A nanobody against an Xre family transcriptional regulator

A lone phenylalanine stands out in the largely helical, charge-rich site that this nanobody covers. The target is an Xre family transcriptional regulator from Bacillota, a protein resembling the bacteriophage lambda C1 repressor.

Target sequence, possibly a single domain: MLTPFGKFSRKLRIDNGELLKDMAGKLGVTSSYLSAVENGKRNAPHEWIDKISDLYSLSPEDRNDLMQAVQASQKVVKIDFEGISSEDRNAILALAREFKSLDEGDKEKIKNILLKNKKRRG

Starting nanobody: EVQLLESGGGEVQPGGSLRLSCAASGFTLIDYSMSWYRQAPGKQREWVSVITRKGTPYYAESVKGRFTISRDNAKNTLYLQMSSLRAEDTAVYYCAKPARYSSSRSLSGRVYWGQGTLVTVKP

Modelled complex:
Amino acid sequence: MLTPFGKFSRKLRIDNGELLKDMAGKLGVTSSYLSAVENGKRNAPHEWIDKISDLYSLSPEDRNDLMQAVQASQKVVKIDFEGISSEDRNAILALAREFKSLDEGDKEKIKNILLKNKKRRG
Amino acid sequence: EVQLLESGGGEVQPGGSLRLSCAASGFTLIDYSMSWYRQAPGKQREWVSVITRKGTPYYAESVKGRFTISRDNAKNTLYLQMSSLRAEDTAVYYCAKPARYSSSRSLSGRVYWGQGTLVTVKP
């Protein structure tokens, strides 16, 4: 299944008449590596945001869409716990370990809390 | 009207050199990341090189160190200097103006291809 990044990159290739190997070559990786990133088996390297933007002449708006797609596609999230209490760190780590095994009701409660906070911030 | 006209192809011995040109009209070449592609008989078209808007070149691994992409902004022309040519470099070479990507539904640019210029490296 394609990640948000994979949907973005595939559309970009289609619009430019390119094969998977063409984009992979531009990025300096194998076709297998790019396919794995697109399907969520590997994270997209952060430096690809600027590199793809340069390679394909993206507008600032499209660069922002790419950035959001890369972030939404990350399989592994790096969290800096500097300035976060031990209790809060432990709660974050427990959530990361256990979220996928929660029942759907509990998942929905957590999602609602997080989306409500995101909406208020922004 | 957008037009791309490749020239400079021909026959060459292995180890030889050629310089390809792509004269662009109907748009300003430096506003786009311009690419060379090639297609050998019976094969799919493949990317060869790109020069970004900032002037940074990138190359396919198979041509790195042998080919140099450049442009002349005053002439609105893209170049590919090819050296140490091999039989596997035999192909029709195309320059391409990329599609302008936009977050809006109305993507305004399609990829534009030239007619191509044939490069033949004798076996």

Every structure and outcome here is computed, reflecting a model's assessment of the interface rather than any measurement. Replacements are always in the nanobody, and numbering runs sequentially along each chain, not by an antibody scheme. Each mutant is built on and compared with the reference, the best design so far.

1. Tyr32Phe + Ser33Arg + Thr52Arg + Leu107Asp. In CDR1, Tyr32 grazes target Ser57, while Ser33 hydrogen-bonds to Ser57 and the Asp54 backbone. Thr52 in CDR2 rests on Asp54, and Leu107 in CDR3 has no steady partner. Predicted binding is far weaker, and no reliable pose emerges. Two arginines may be too bulky where small residues sit against the target.

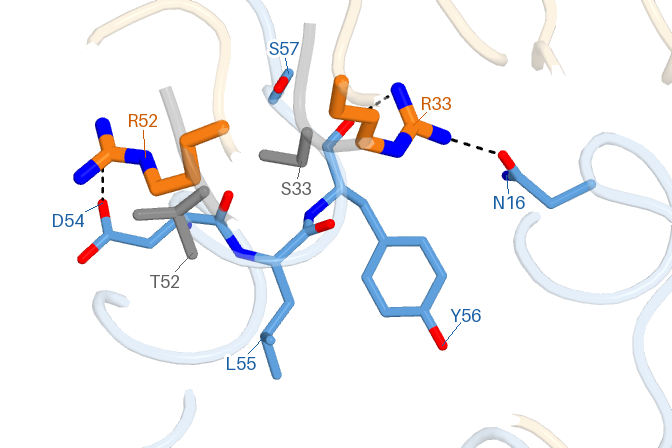
Ser33Arg + Thr52Arg near target Asp54 and Ser57, with old side chains gray, new ones orange and target residues blue. Each close-up shows one of several predicted models, with close polar atoms joined by dashes; the text follows the consensus of the predictions, so the two can differ.

2. Pro98Ile + Ala99Leu. In CDR3, Pro98 brushes target Asn16, and Ala99 lies against Asp15 with its backbone bonded to Asn16. The pair is computed to be strongly unfavorable. Ile98 reaches target Tyr56, but Leu99 only skims the surface, and nanobody Arg53 loses its bond to the target's Leu58 backbone. The larger side chains probably unseat the loop.

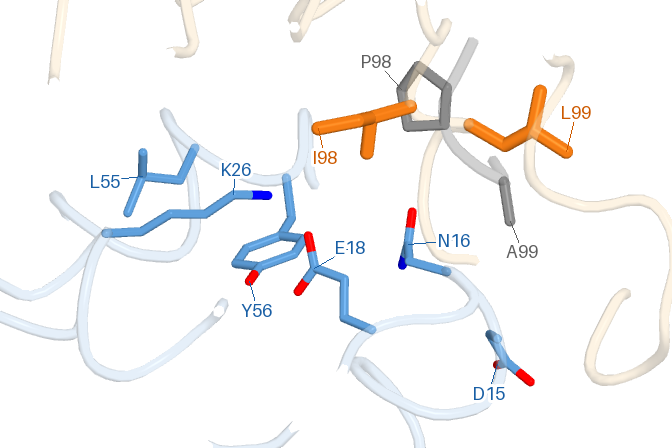
Pro98Ile + Ala99Leu beside target Asp15, Asn16 and Tyr56.

3. Pro98Gln + Tyr101Asn + Ser102Asn + Ser103Asn. Tyr101 in CDR3 nestles among target Phe8, Lys11, Leu12 and Asp62; the proline grazes Asn16, and both serines graze Asp62. Predicted binding is weaker. Gln98 bonds to the target's Leu55 backbone, but Asn101 keeps only a faint touch on Asp62, and nanobody Ser33 and Arg53 lose hydrogen bonds. Removing the ring from a partly hydrophobic patch is a plausible cause.

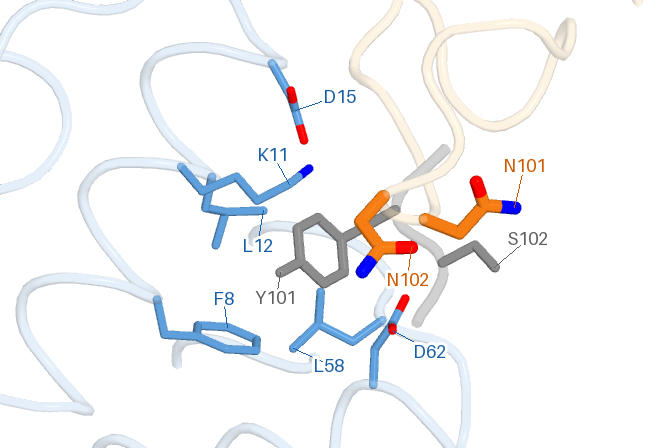
Tyr101Asn + Ser102Asn facing target Phe8, Lys11, Leu12 and Asp62.

4. Tyr32Thr + Ser33His + Val50Tyr + Tyr58Phe. Tyr32 and Ser33 meet the target around Ser57, while in CDR2 Val50 brushes target Leu55 and Tyr58 covers Lys51 and Leu55. This mutant is computed to be highly unfavorable. It has no dependable pose, so crowding by His33 and Tyr50 is only a guess.

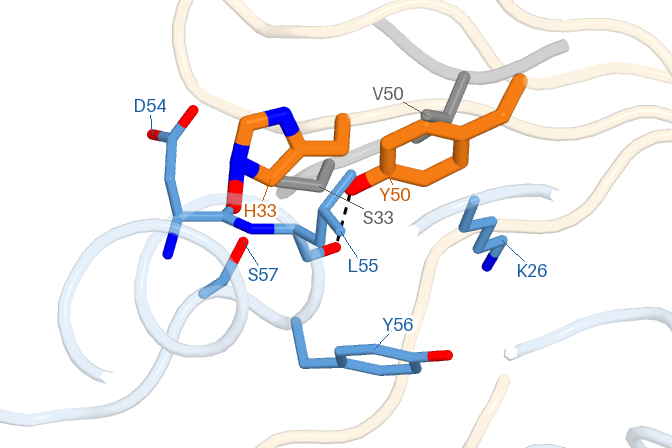
Ser33His + Val50Tyr near target Asp54, Leu55 and Ser57.

5. Tyr101Phe. This removes just the hydroxyl from the ring lying on target Phe8, Lys11, Leu12 and Asp62. Predicted binding is stronger, and the mutant becomes the reference. Phe101 keeps those neighbors and adds target Asp15 and Leu58, while nanobody Ser103 now leans on Phe8 and bonds to Asp62. In this background, the less polar ring seems to settle more fully into the patch.

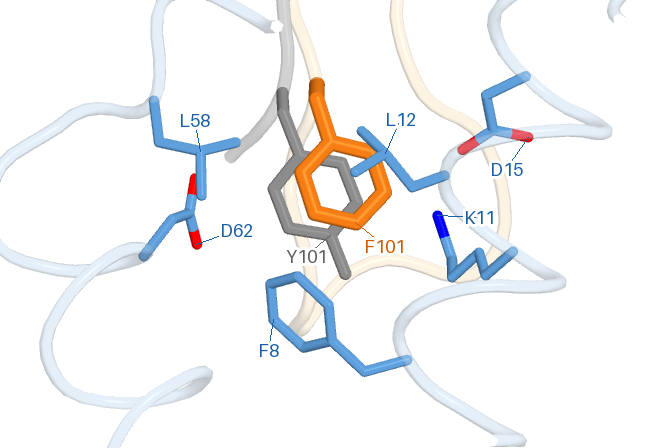
Tyr101Phe among target Phe8, Leu12, Leu58 and Asp62.

6. Arg53Asn + Ser106Asp. Arg53 in CDR2 lies along target Ser57 and bonds to the Leu58 backbone; Ser106 in CDR3 hardly reaches target Lys11. The pair is computed to be favorable and is carried forward. Asn53 retains only the Ser57 contact, and Asp106 has no steady partner. Nanobody Arg100 gains a bond to the Ser57 backbone, though Phe101 leaves Leu58 and Ser103 leaves Phe8 and Asp62. These mixed changes do not readily explain the gain.

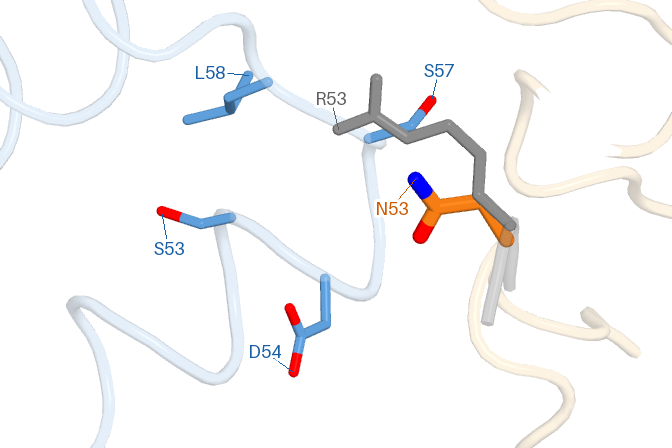
Arg53Asn beside target Ser57 and Leu58.

7. Ala99Asp + Phe101Tyr. Ala99 contacts target Asp15 and Asn16, and Phe101 covers Phe8, Lys11 and Leu12 with a backbone bond to Asp62. Predicted binding comes out weaker. Tyr101 stays on its patch, while Asp99 makes a backbone bond with Asp15 but brings two negative charges together. That repulsion may contribute, as may the lost salt bridge between nanobody Lys54 and target Asp54.

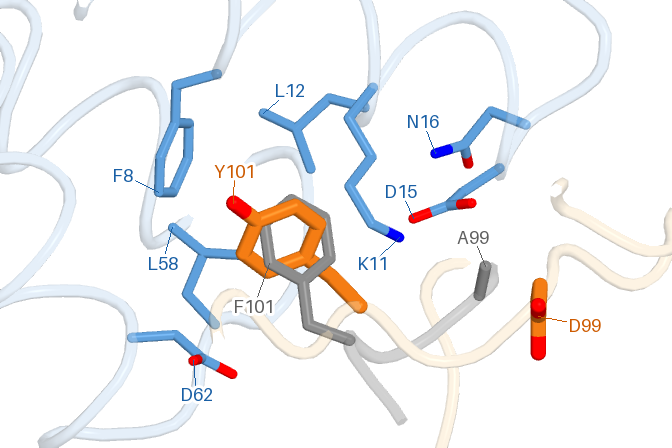
Ala99Asp + Phe101Tyr with target Phe8, Asp15, Asn16 and Asp62.

8. Ser33Val + Thr52Ala + Tyr58Val + Phe101Val. The original residues engage, respectively, target Asp54 and Ser57, Asp54 again, Lys51 and Leu55, and the Phe8 patch. Together the replacements are computed to be very unfavorable. The nanobody cannot be placed with confidence, perhaps because valines are too short to cover what the two rings do.

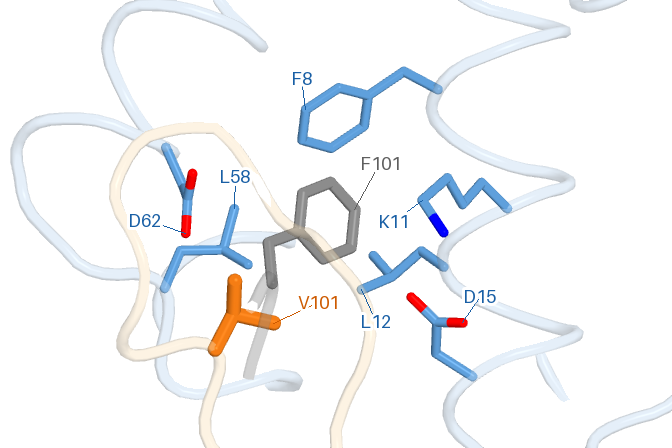
Phe101Val opposite target Phe8, Lys11 and Leu12.

9. Ser35Asn + Val111Ile. Ser35 in CDR1 just reaches target Lys26, and Val111 in CDR3 rests on Asn16. Predicted binding is essentially unchanged, so the reference stands. Asn35 forms a hydrogen bond to Lys26, and Ile111 keeps the Asn16 contact. The new bond may merely repay the cost of taking water from two polar groups.

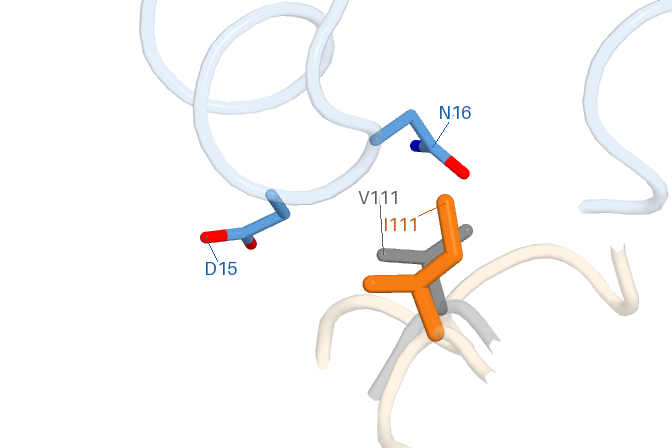
Val111Ile next to target Asp15 and Asn16.

10. Ser33Ala. The serine's hydroxyl bonds to the target's Asp54 backbone, and its own backbone bonds to Ser57. The replacement is computed to be about neutral and is not adopted here. Ala33 preserves the Ser57 bond and sits against target Tyr56, which suggests that the hydroxyl is dispensable.

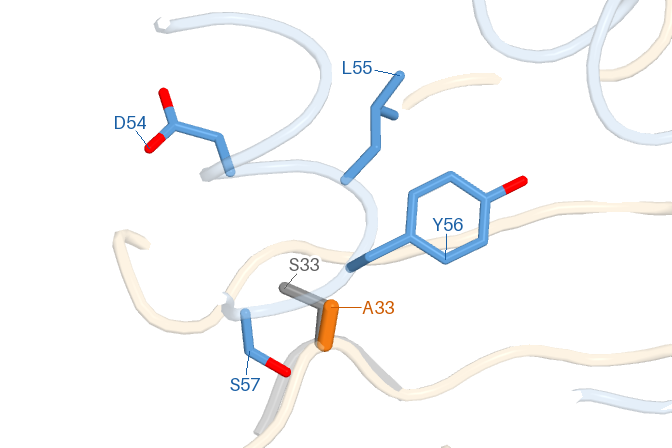
Ser33Ala alongside target Asp54, Tyr56 and Ser57.

11. Tyr32Phe + Ala99Leu + Phe101Pro + Val111Leu. Tyr32 grazes target Ser57, Ala99 and Val111 meet the target around Asn16, and Phe101 occupies the Phe8 patch. Predicted binding is much weaker, with no trustworthy pose. Proline removes both an aromatic ring and a backbone NH, and Leu99 also appears in mutant 2, so either could contribute.

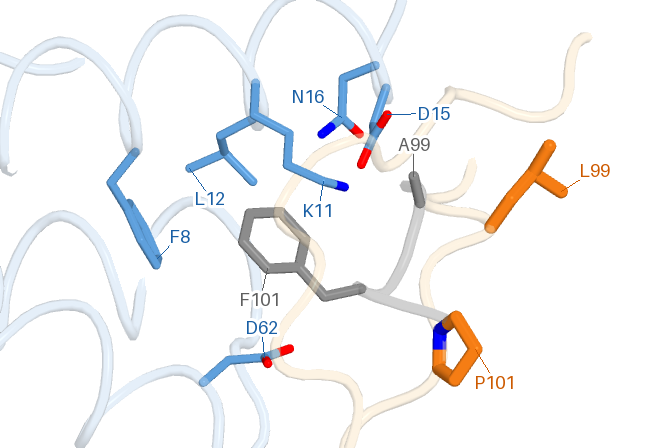
Ala99Leu + Phe101Pro laid onto the reference pose, near target Phe8, Asp15 and Asn16.

12. Ser33Ala + Asn53Arg + Phe101Tyr + Val111Ala. Ser33 bonds to target Asp54 and Ser57, Asn53 touches Ser57, Phe101 covers the Phe8 patch, and Val111 rests on Asn16. The combination is computed to be favorable and becomes the reference. Ala33 keeps the Ser57 bond, Arg53 regains the Leu58 backbone, and Tyr101 adds a backbone bond to target Lys11. Ala111 only skims the target, while nanobody Ser104 now bonds to Lys11 and Asp15. A smaller residue 111 may let CDR3 resettle, although no mutant isolates that effect.

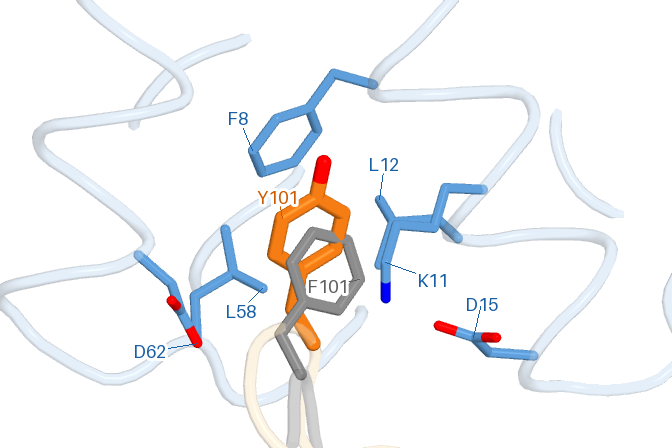
Phe101Tyr amid target Phe8, Lys11, Asp15 and Asp62.

13. Arg100Tyr + Ala111Met. Arg100 bonds to the target's Ser57 backbone, and Ala111 lightly touches Asp15 and Asn16. Here predicted binding is far weaker. Tyr100 lies against Ser57 without that bond, Met111 presses on Asn16, and nanobody Tyr101 and Ser104 lose their hydrogen bonds. The added packing apparently cannot make up for CDR3's polar network.

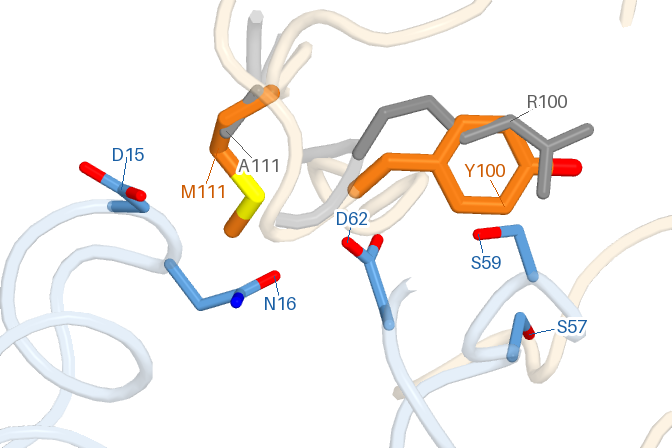
Arg100Tyr + Ala111Met with target Asp15, Asn16 and Ser57.

14. Ala33Pro + Tyr101Phe + Ser102Leu + Ser104Arg. All four original residues hydrogen-bond to the target: Ala33 to Ser57, Tyr101 to Lys11, Ser102 to Asp62, and Ser104 to Lys11 and Asp15. The set is computed to be strongly unfavorable. Pro33, Phe101 and Leu102 still contact the target and Arg104 has no steady partner, but all those bonds disappear, along with the salt bridge from nanobody Glu46 to target Lys21. Since Tyr101Phe alone is favorable in mutant 5, the other replacements are likelier causes.

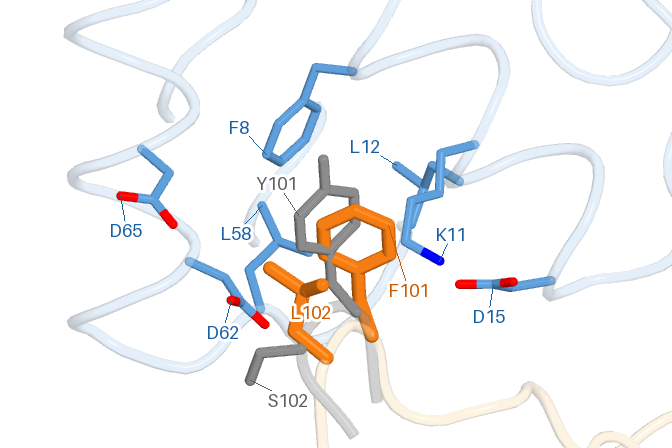
Tyr101Phe + Ser102Leu near target Phe8, Lys11 and Asp62.

15. Tyr32Phe + Tyr58Lys. Tyr32 brushes target Ser57, and Tyr58 spans Lys51 and Leu55. Much weaker binding is predicted. Phe32 behaves like the tyrosine, whereas Lys58 retains only Leu55, and nanobody Ser104 lets go of Lys11 and Asp15. A flexible, charged chain is probably a poor substitute for the broad ring.

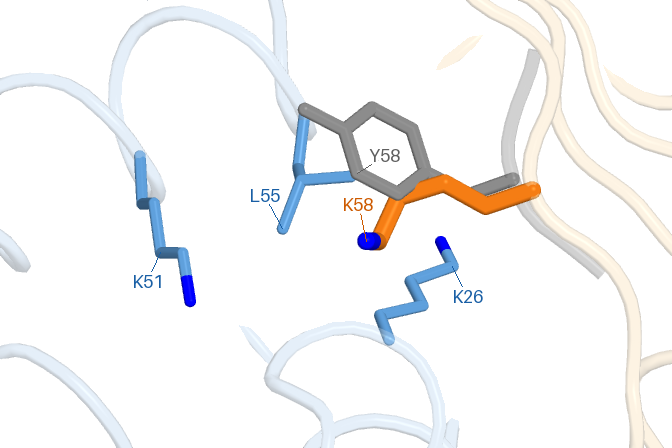
Tyr58Lys facing target Lys26, Lys51 and Leu55.

16. Tyr58Asp. The ring lying across target Lys51 and Leu55 gives way to a short acid. This single replacement is computed to be highly unfavorable, leaving no reliable pose. Although aspartate might seem a match for Lys51, this spot appears to need nonpolar surface against the leucine and the lysine's hydrocarbon stem.

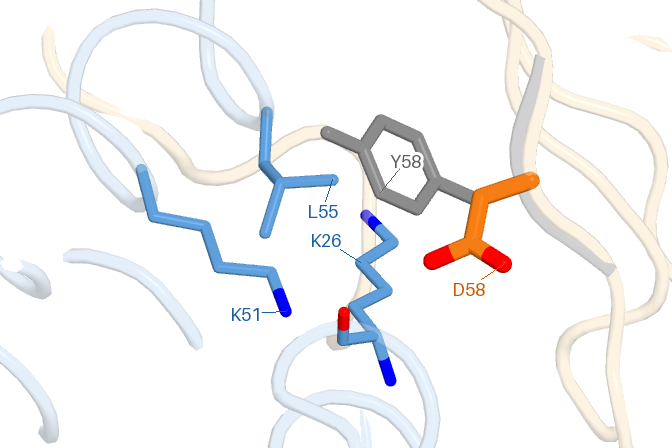
Tyr58Asp laid onto the reference pose, beside target Lys26, Lys51 and Leu55.

The best design overall is mutant 12: EVQLLESGGGEVQPGGSLRLSCAASGFTLIDYAMSWYRQAPGKQREWVSVITRKGTPYYAESVKGRFTISRDNAKNTLYLQMSSLRAEDTAVYYCAKPARYSSSRDLSGRAYWGQGTLVTVKP

Its modelled interface is confident, and its predicted binding is far stronger than the start's. Because positions 53 and 101 return to their starting residues, the net difference is Ser33Ala + Ser106Asp + Val111Ala.

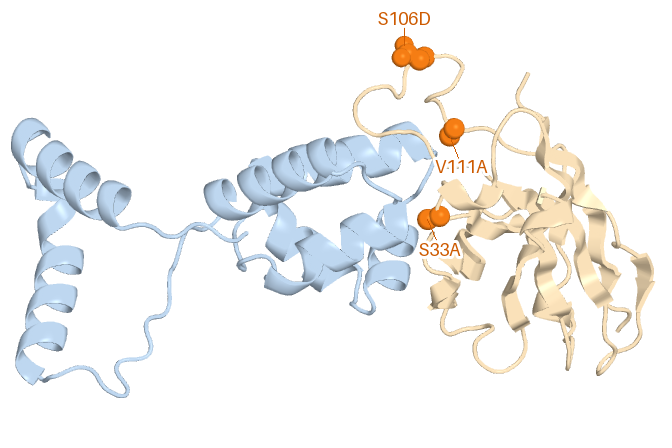
The final complex, with the target pale blue, the nanobody pale orange and the side chains that differ from the start as orange spheres.

Against this target, the predictions favor two aromatic anchors: Tyr58 across target Lys51 and Leu55, and tyrosine or phenylalanine at 101, depending on background, over Phe8, Lys11 and Leu12. Around them they favor hydrogen bonding, with Arg100 reaching the target's Ser57 backbone and Ser102 and Ser104 engaging Asp62, Lys11 and Asp15. Position 53 accepts arginine or asparagine. The framework, never varied here, adds Tyr37 and Gln44 through Trp47 against the target stretch from Gly17 to Lys26.

Small residues are favored at 33 and 99, and the best design also has alanine at 111. The predictions argue against bulk at 33 or 99, an acid beside target Asp15, a charged residue at 58, and the loss of either ring. Among these cautions, only aspartate at 58 is tested alone; the rest are inferred from combined replacements.